Substitutions in a Nanobody Designed Against a Glyoxalase

Target, a glyoxalase from Catenulispora: MTALALDHVGINVPETSFPFWQELLRHLGASLELDGNHFDAHISDGTFLCVTATKEPHAGAGYHRRRTGLSHLALRLRTREDVAALVSDFLEPRGIKPLYGGPTDYDYAPGYFALYFEDPSRLKIEIMTSKVQA

Starting nanobody, numbered sequentially along the chain: QVQLQESGGGLVQAGGSLRLSCAASGTTDDIDLMGWYRQAPGKEREFVATILYDGGKSYADSVKGRFTISRDNAKNTVYLQMNSLKPEDTAVYYCAVYDDDSYDPTYWGQGTQVTVSS

Predicted structure:
Amino acid sequence: MTALALDHVGINVPETSFPFWQELLRHLGASLELDGNHFDAHISDGTFLCVTATKEPHAGAGYHRRRTGLSHLALRLRTREDVAALVSDFLEPRGIKPLYGGPTDYDYAPGYFALYFEDPSRLKIEIMTSKVQA
Amino acid sequence: QVQLQESGGGLVQAGGSLRLSCAASGTTDDIDLMGWYRQAPGKEREFVATILYDGGKSYADSVKGRFTISRDNAKNTVYLQMNSLKPEDTAVYYCAVYDDDSYDPTYWGQGTQVTVSS
């Protein structure tokens, strides 16, 4: 039996969303390696997120989370307090309202606590924690 | 505009069960979050349970283990199975749908009365 782990994911975001992703991932403590319209964000040992600003001729299609493609992205923090603090420390200063009324418990796993919000293109972002830690 | 039609309320003895239903109409989009709230006489409306389109569920502490929320996405219908009912569960139960941009539910049903006699 071979152990499987996620190594990385690449996402393309509109140019208007590119600075938002830099700010968010730096705020969450990722190390960023920026090169023009692209950066790698190192999230945990060996796992990273690649973010690229979409350019012509491909920019016209836009993003919609209900279309075939990426529906949302979930990132894990260590504690419920870290998840809750993102509302006051990152969302509120930027005028971003949480989806679904703010962070709350879900029955996906023991202690699962999740905050949902959107980037500028309405890409859904989930920031969560649970008792099952990485 | 989303319209919500609730059913299934009634009078039941303590320890009994009821199943509430709420069908949503008036939209072509899938509804991400549906839920139930309740209001007892002289009290504020309180959260009971919510369910996401993908089945993630959240419950108030007072109903955990007794109530089960579920949904049928093809029918845009949410259900609340209420078991081991207590007199303190007596309330008007409201179906609710959240607006993407608000902390609070945006669309409400007209409510269905649940009365639990001792």

All structures and binding effects described here were predicted by computation, not measured.

1. The first trial combined Asp32Phe in the binder's CDR1 with Tyr98Met in its CDR3. Both original residues lay against target Tyr100, and the aspartate also hydrogen-bonded to it. The variant was a far poorer predicted binder than the starting design, which remained the baseline. No reliable pose emerged. Disturbing both partners of the target tyrosine may have undermined the interface, but the effects could not be separated.

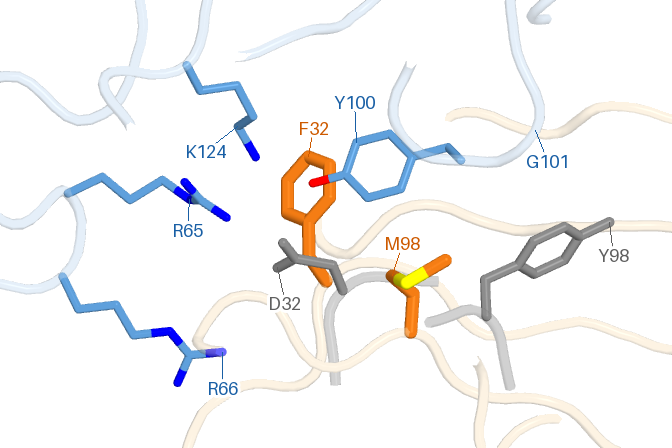
Asp32Phe and Tyr98Met, with old side chains in gray, new ones in orange, and target Arg65, Arg66, Tyr100, Gly101 and Lys124 in blue. Each close-up shows one of several predicted models, with close polar atoms joined by dashes; only those that persist from model to model count as bonds in the text.

2. Leu52Phe in CDR2 was paired with Tyr103Glu in CDR3. The leucine rested against target Tyr100 and Tyr106, while binder Tyr103 only grazed target Pro98 and Gly101. A large predicted loss followed. The variant could not be placed on the target with confidence, possibly because a rigid phenyl ring did not fit where leucine had sat.

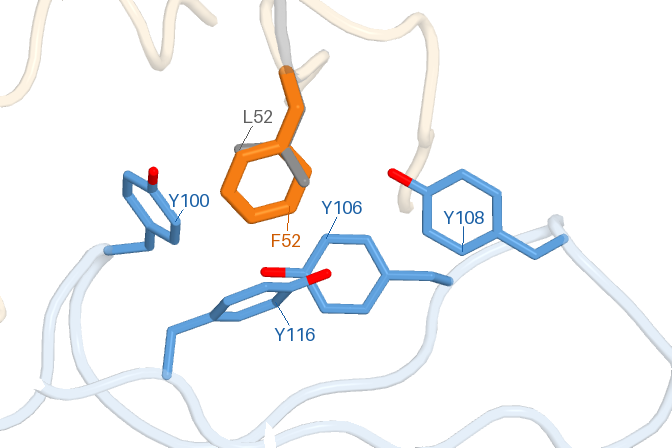
Leu52Phe among target Tyr100, Tyr106, Tyr108 and Tyr116, with the variant laid onto the earlier design's pose.

3. Leu52Phe was next combined with Ser102Ala, replacing the same leucine and a CDR3 serine that had no steady target contact. This variant was also a much poorer predicted binder, with no dependable pose. The shared phenylalanine was the likeliest cause of both losses, although it was never tested alone.

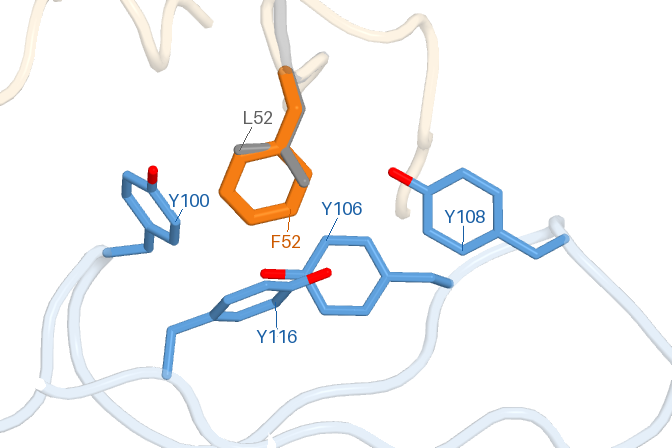
Leu52Phe in this variant, overlaid on the earlier design's pose beside target Tyr100, Tyr106, Tyr108 and Tyr116.

4. Asp54Ile replaced a CDR2 residue that touched and hydrogen-bonded to target Tyr108, and Asp104Glu lengthened a CDR3 side chain with no consistent partner. The result was a large predicted loss, and the binding geometry was uncertain. Isoleucine was the more plausible culprit, since it removed both charge and side-chain hydrogen bonding from an interface position.

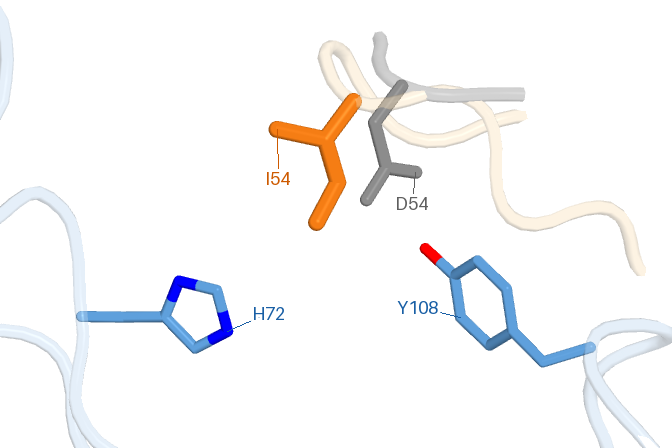
Asp54Ile near target His72 and Tyr108.

5. Leu33Asn and Tyr98Phe changed binder residues that both leaned on target Tyr100. Predicted binding was essentially unchanged, and the baseline was kept. Both new side chains maintained that contact, while binder Asp29 and Ile31 gained backbone hydrogen bonds to target Arg66. Unless the substitutions offset each other, the hydroxyl of binder Tyr98 appeared dispensable when its ring remained.

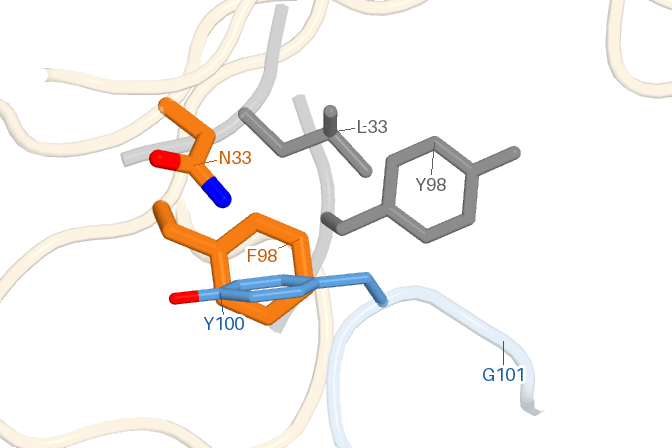
Leu33Asn and Tyr98Phe beside target Tyr100 and Gly101.

6. Asp32Leu and Asp54Leu replaced the aspartates that hydrogen-bonded to target Tyr100 and Tyr108, respectively. The predicted loss was large, and no trustworthy pose was found. Leucine resembles aspartate in shape but is nonpolar, so this result, together with trials 1 and 4, suggested that one or both sites needed the carboxylate.

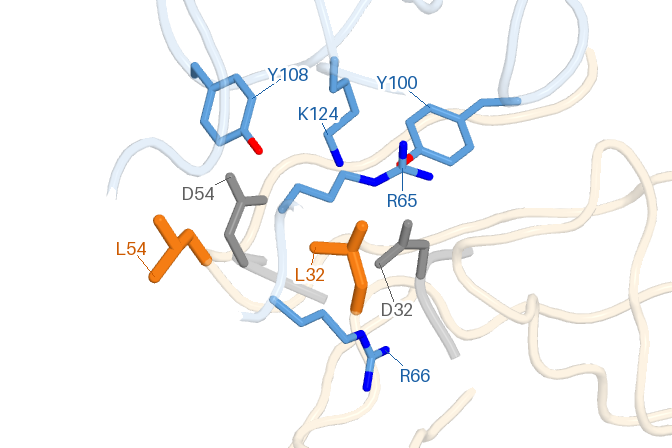
Asp32Leu and Asp54Leu with target Arg65, Arg66, Tyr100, Tyr108 and Lys124.

7. Asp100Leu and Asp101Ser altered neighboring CDR3 residues. Binder Asp100 formed a salt bridge with target Arg65, whereas binder Asp101 had no stable contact. The variant was a better predicted binder and became the baseline. The leucine lay along target Arg65 and Arg66 and made a backbone hydrogen bond to target Arg122, which the serine lightly touched. Target Arg66 also met binder Tyr53 and exchanged its backbone hydrogen bond with binder Asp30 for bonds with Asp29 and Ile31. Arginine has a hydrocarbon stem as well as a charged tip, and covering it may have been worth more than the salt bridge, though neither substitution was isolated.

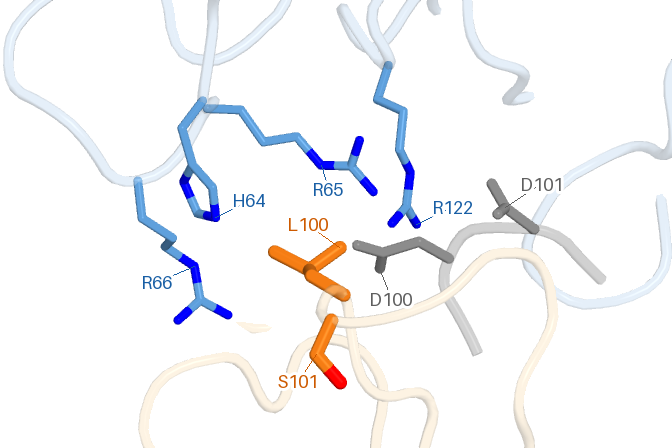
Asp100Leu and Asp101Ser near target His64, Arg65, Arg66 and Arg122, with the old binder laid onto the new pose.

8. Tyr98Arg was combined with Asp104Tyr. In the new baseline, binder Tyr98 still lay against target Tyr100, and binder Asp104 formed a salt bridge with target Lys97. The pair gave a predicted loss. The arginine only brushed target Leu99 and Tyr100, and the new tyrosine found no steady partner. Binder Ser58 also lost contact with target Tyr106, as did binder Leu100 with target Arg65. Giving up either the ring contact or the salt bridge could have been responsible.

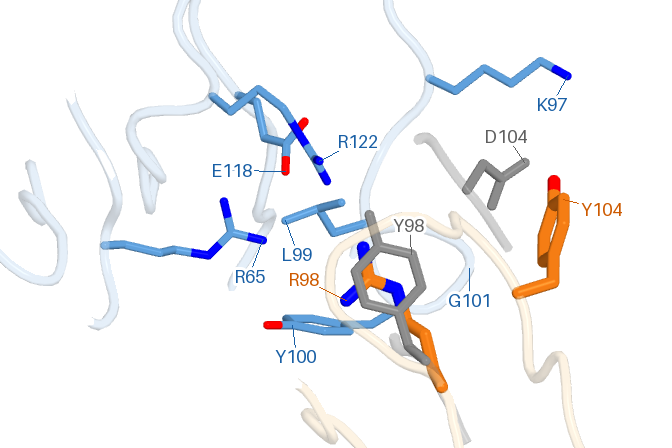
Tyr98Arg and Asp104Tyr with target residues including Arg65, Lys97, Leu99 and Tyr100.

9. Asp54Glu extended the side chain that hydrogen-bonded to target Tyr108, and Tyr103Ser removed a ring that now rested on target Lys97. The outcome was a predicted gain, and both were carried forward. The glutamate formed a salt bridge with target Lys124. The serine kept the lysine contact, hydrogen-bonded to the backbone of target Pro98 and Gly101, and paired its own backbone with that glycine, although binder Ser58 lost contact with target Tyr106. The longer acid's reach, the closer approach allowed by a small serine, or both may have helped.

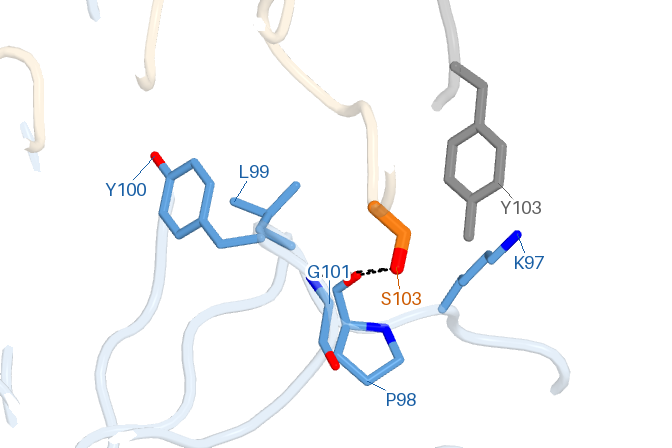
Tyr103Ser beside target Lys97 through Gly101, with the old binder laid onto the new pose.

10. Asp32His and Ser101Phe were made together. The aspartate now formed salt bridges with target Arg65 and Arg66 besides engaging target Tyr100, and the serine hydrogen-bonded to target Arg122. The variant was a far poorer predicted binder. Histidine touched the tyrosine and hydrogen-bonded to target Arg66 but made no salt bridges, while phenylalanine merely lay against target Arg122. New hydrogen bonds elsewhere apparently could not repay the lost charge pairing and polar contacts.

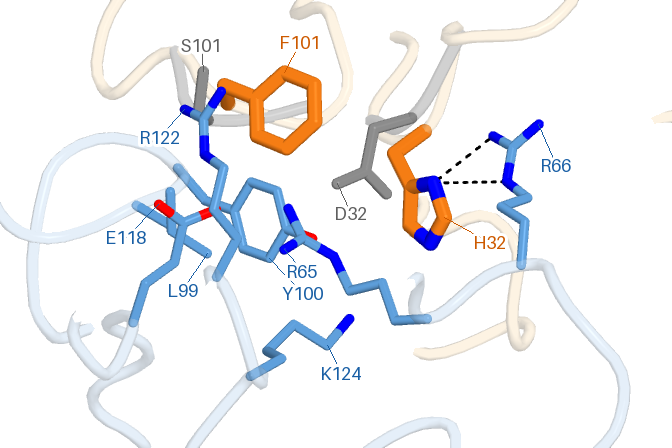
Asp32His and Ser101Phe with target residues including Arg65, Arg66, Tyr100 and Arg122.

11. Gly55Leu changed a CDR2 residue that skimmed target Asp107 and Tyr108, and Ser101Tyr replaced the serine bonded to target Arg122. A predicted loss resulted. Leucine made no closer contact than glycine had. Tyrosine lay against the arginine and hydrogen-bonded to target His64 instead, and binder Leu100 gained a backbone hydrogen bond to target Arg65. The cost may have come from losing the serine's bond or the glycine's flexibility.

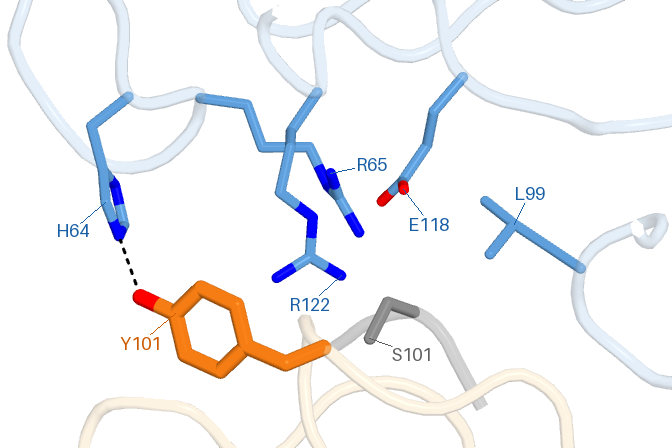
Ser101Tyr near target His64, Arg65, Leu99, Glu118 and Arg122.

12. Leu33Asp alone replaced a CDR1 side chain that rested on target Tyr100. It produced a poorer predicted binder. The aspartate kept that contact, but neighboring binder Asp32 no longer pressed against the ring, and the salt bridge from binder Asp104 to target Lys97 disappeared. Added contacts, including a salt bridge from binder Lys64 to target Asp105, did not compensate. Since the similarly sized asparagine was tolerated in trial 5, the negative charge was the likely problem.

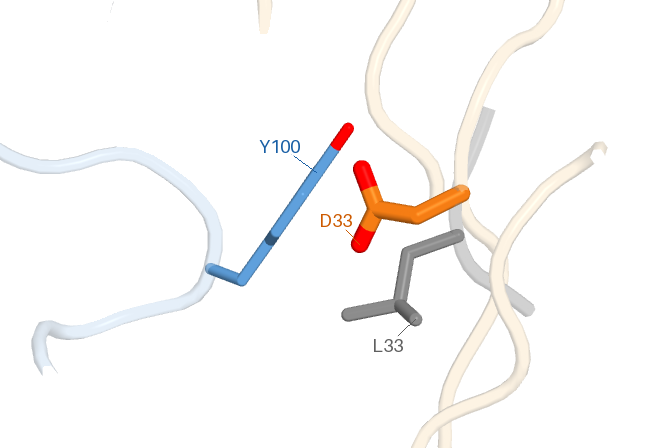
Leu33Asp beside target Tyr100.

13. Tyr98Trp enlarged a binder ring that by now made only glancing contact with target Tyr100. This single substitution brought a predicted gain and entered the baseline. Tryptophan settled against the target tyrosine, although binder Asp104 lost its salt bridge with target Lys97. The broader indole probably filled space that the smaller ring had left open.

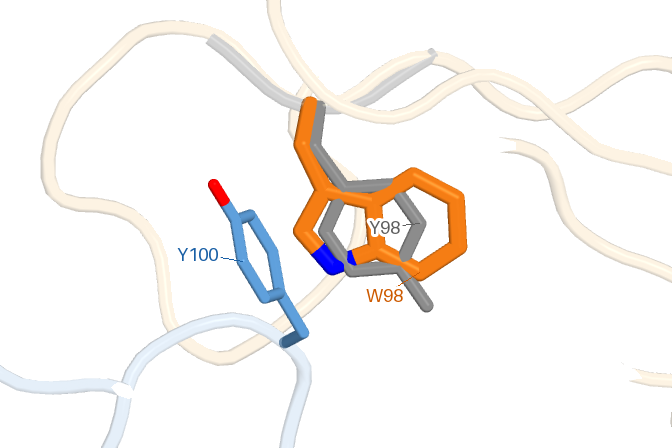
Tyr98Trp beside target Tyr100.

14. Lys57Ser in CDR2 was paired with Leu100Asp. The lysine held target Asp107 through backbone hydrogen bonds, close contact and a salt bridge, and the leucine lay against target Arg66. The predicted loss was large. Serine kept only the backbone bonds, while the aspartate formed a salt bridge and a backbone hydrogen bond with target Arg122. Binder Asp32 lost its salt bridge to target Arg66, binder Trp98 its fit against target Tyr100, and binder Ser101 a hydrogen bond to target Glu118. The disturbance thus seemed to spread well beyond the substituted sites.

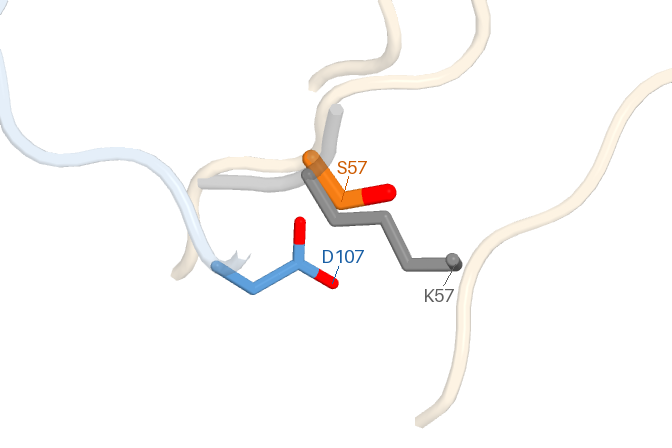
Lys57Ser beside target Asp107.

15. Ser58Gln and Ser101Asn exchanged small hydroxyl side chains for amides. Binder Ser58 hydrogen-bonded to the backbone of target Asp105, and binder Ser101 to target Glu118 and Arg122. The variant was a much poorer predicted binder. Glutamine engaged target Thr104 instead, and asparagine kept only the arginine bond. Binder Trp98 and Ser102 lost their respective ring contact and backbone pairing with target Tyr100, and binder Ser103 lost its bond to target Pro98. The larger side chains may have pushed CDR3 out of position.

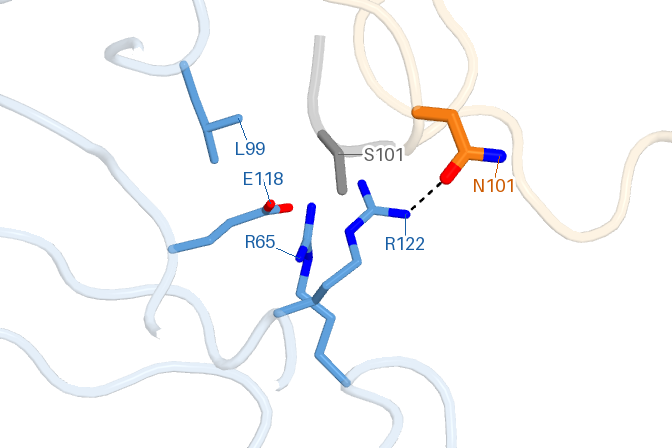
Ser101Asn near target Arg65, Leu99, Glu118 and Arg122.

16. Asp30Tyr replaced a CDR1 residue that only grazed target His64 and Arg66. Predicted binding stayed about level, so the substitution was not retained. The ring made fuller contact with both residues, but binder Asp32 lost its salt bridge with target Arg66. These effects plausibly cancelled.

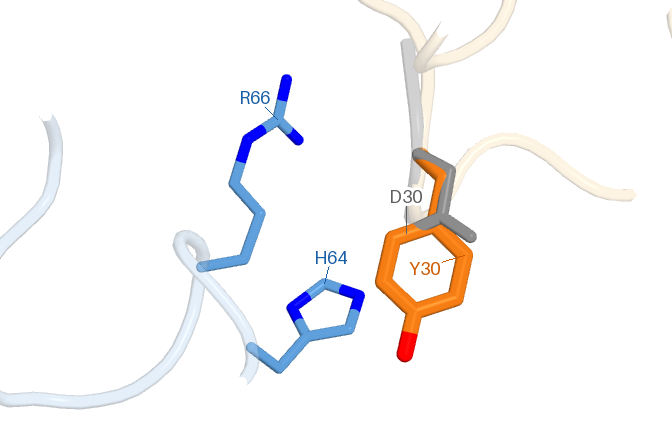
Asp30Tyr beside target His64 and Arg66.

17. Lys57Thr and Ser101Asn changed the lysine paired with target Asp107 and the serine bonded to target Glu118 and Arg122. Together they caused a large predicted loss. Threonine still hydrogen-bonded to the aspartate but could not supply a salt bridge, and asparagine touched the serine's partners without bonding to them. As in trials 14 and 15, the lysine's charge and the serine's compact fit seemed important, though their shares were unresolved.

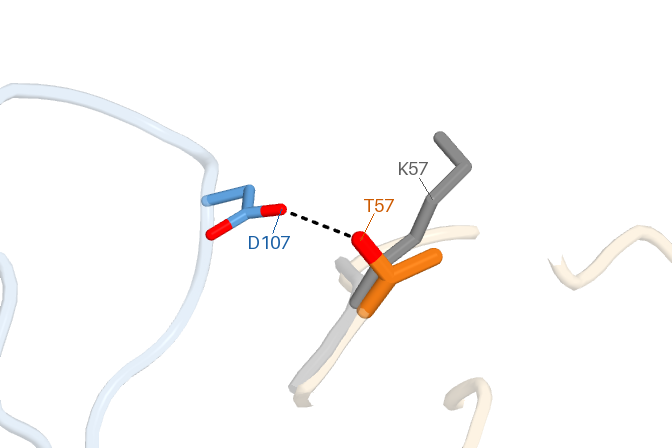
Lys57Thr beside target Asp107.

18. Trp98Glu replaced the indole lying against target Tyr100. The variant was a poorer predicted binder. Glutamate scarcely reached the tyrosine, binder Ser102 and Ser103 lost hydrogen bonds to the backbone of target Tyr100 and Pro98, and binder Leu52 lost contact with target Tyr108. Binder Asp104 regained its salt bridge to target Lys97 and binder Leu100 its backbone bond to target Arg122, but these apparently mattered less than an aromatic ring helping to seat CDR3.

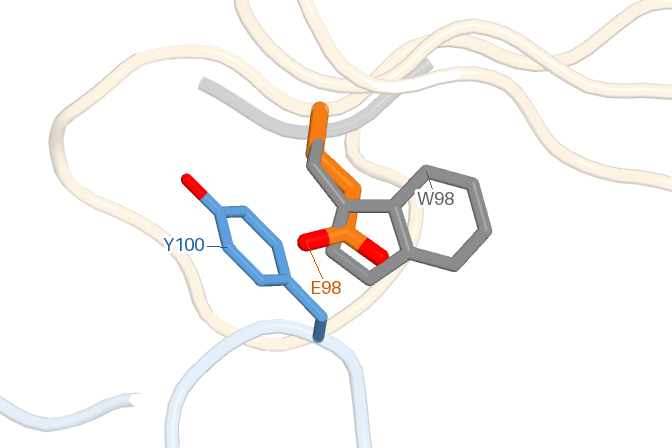
Trp98Glu beside target Tyr100.

The best design was the baseline established in trial 13, carrying Asp54Glu, Tyr98Trp, Asp100Leu, Asp101Ser and Tyr103Ser. It was a far better predicted binder than the starting nanobody, and its interface was modelled with confidence.

Final sequence: QVQLQESGGGLVQAGGSLRLSCAASGTTDDIDLMGWYRQAPGKEREFVATILYEGGKSYADSVKGRFTISRDNAKNTVYLQMNSLKPEDTAVYYCAVWDLSSSDPTYWGQGTQVTVSS

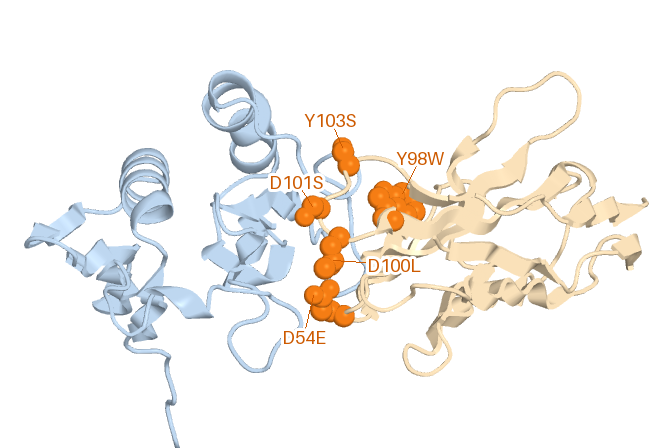
The whole final complex, with the target in pale blue, the binder in pale orange and side chains that differ from the start as orange spheres.

The predictions favored a binder that surrounded target Tyr100, using Asp32, Leu33, Leu52 and an aromatic residue at position 98, where tryptophan gave the only gain traceable to a single substitution. Around this center they favored complementary charges: binder Asp32 with target Arg65 and Arg66, binder Glu54 with target Lys124, and binder Lys57 with target Asp107. In CDR3 they favored leucine at 100 against target Arg66, followed by small polar residues, with Ser101 bonding to target Glu118 and Arg122, and binder Ser102 and Ser103 following the target backbone from Pro98 to Gly101.

The predictions disfavored an acid at binder position 33 or 98. On the less direct evidence of paired substitutions, they also argued against removing the charge at 32, 54 or 57, placing phenylalanine at 52 or arginine at 98, returning aspartate to 100, and enlarging Ser101. New contacts generally brought no predicted benefit when they came at the expense of these central interactions.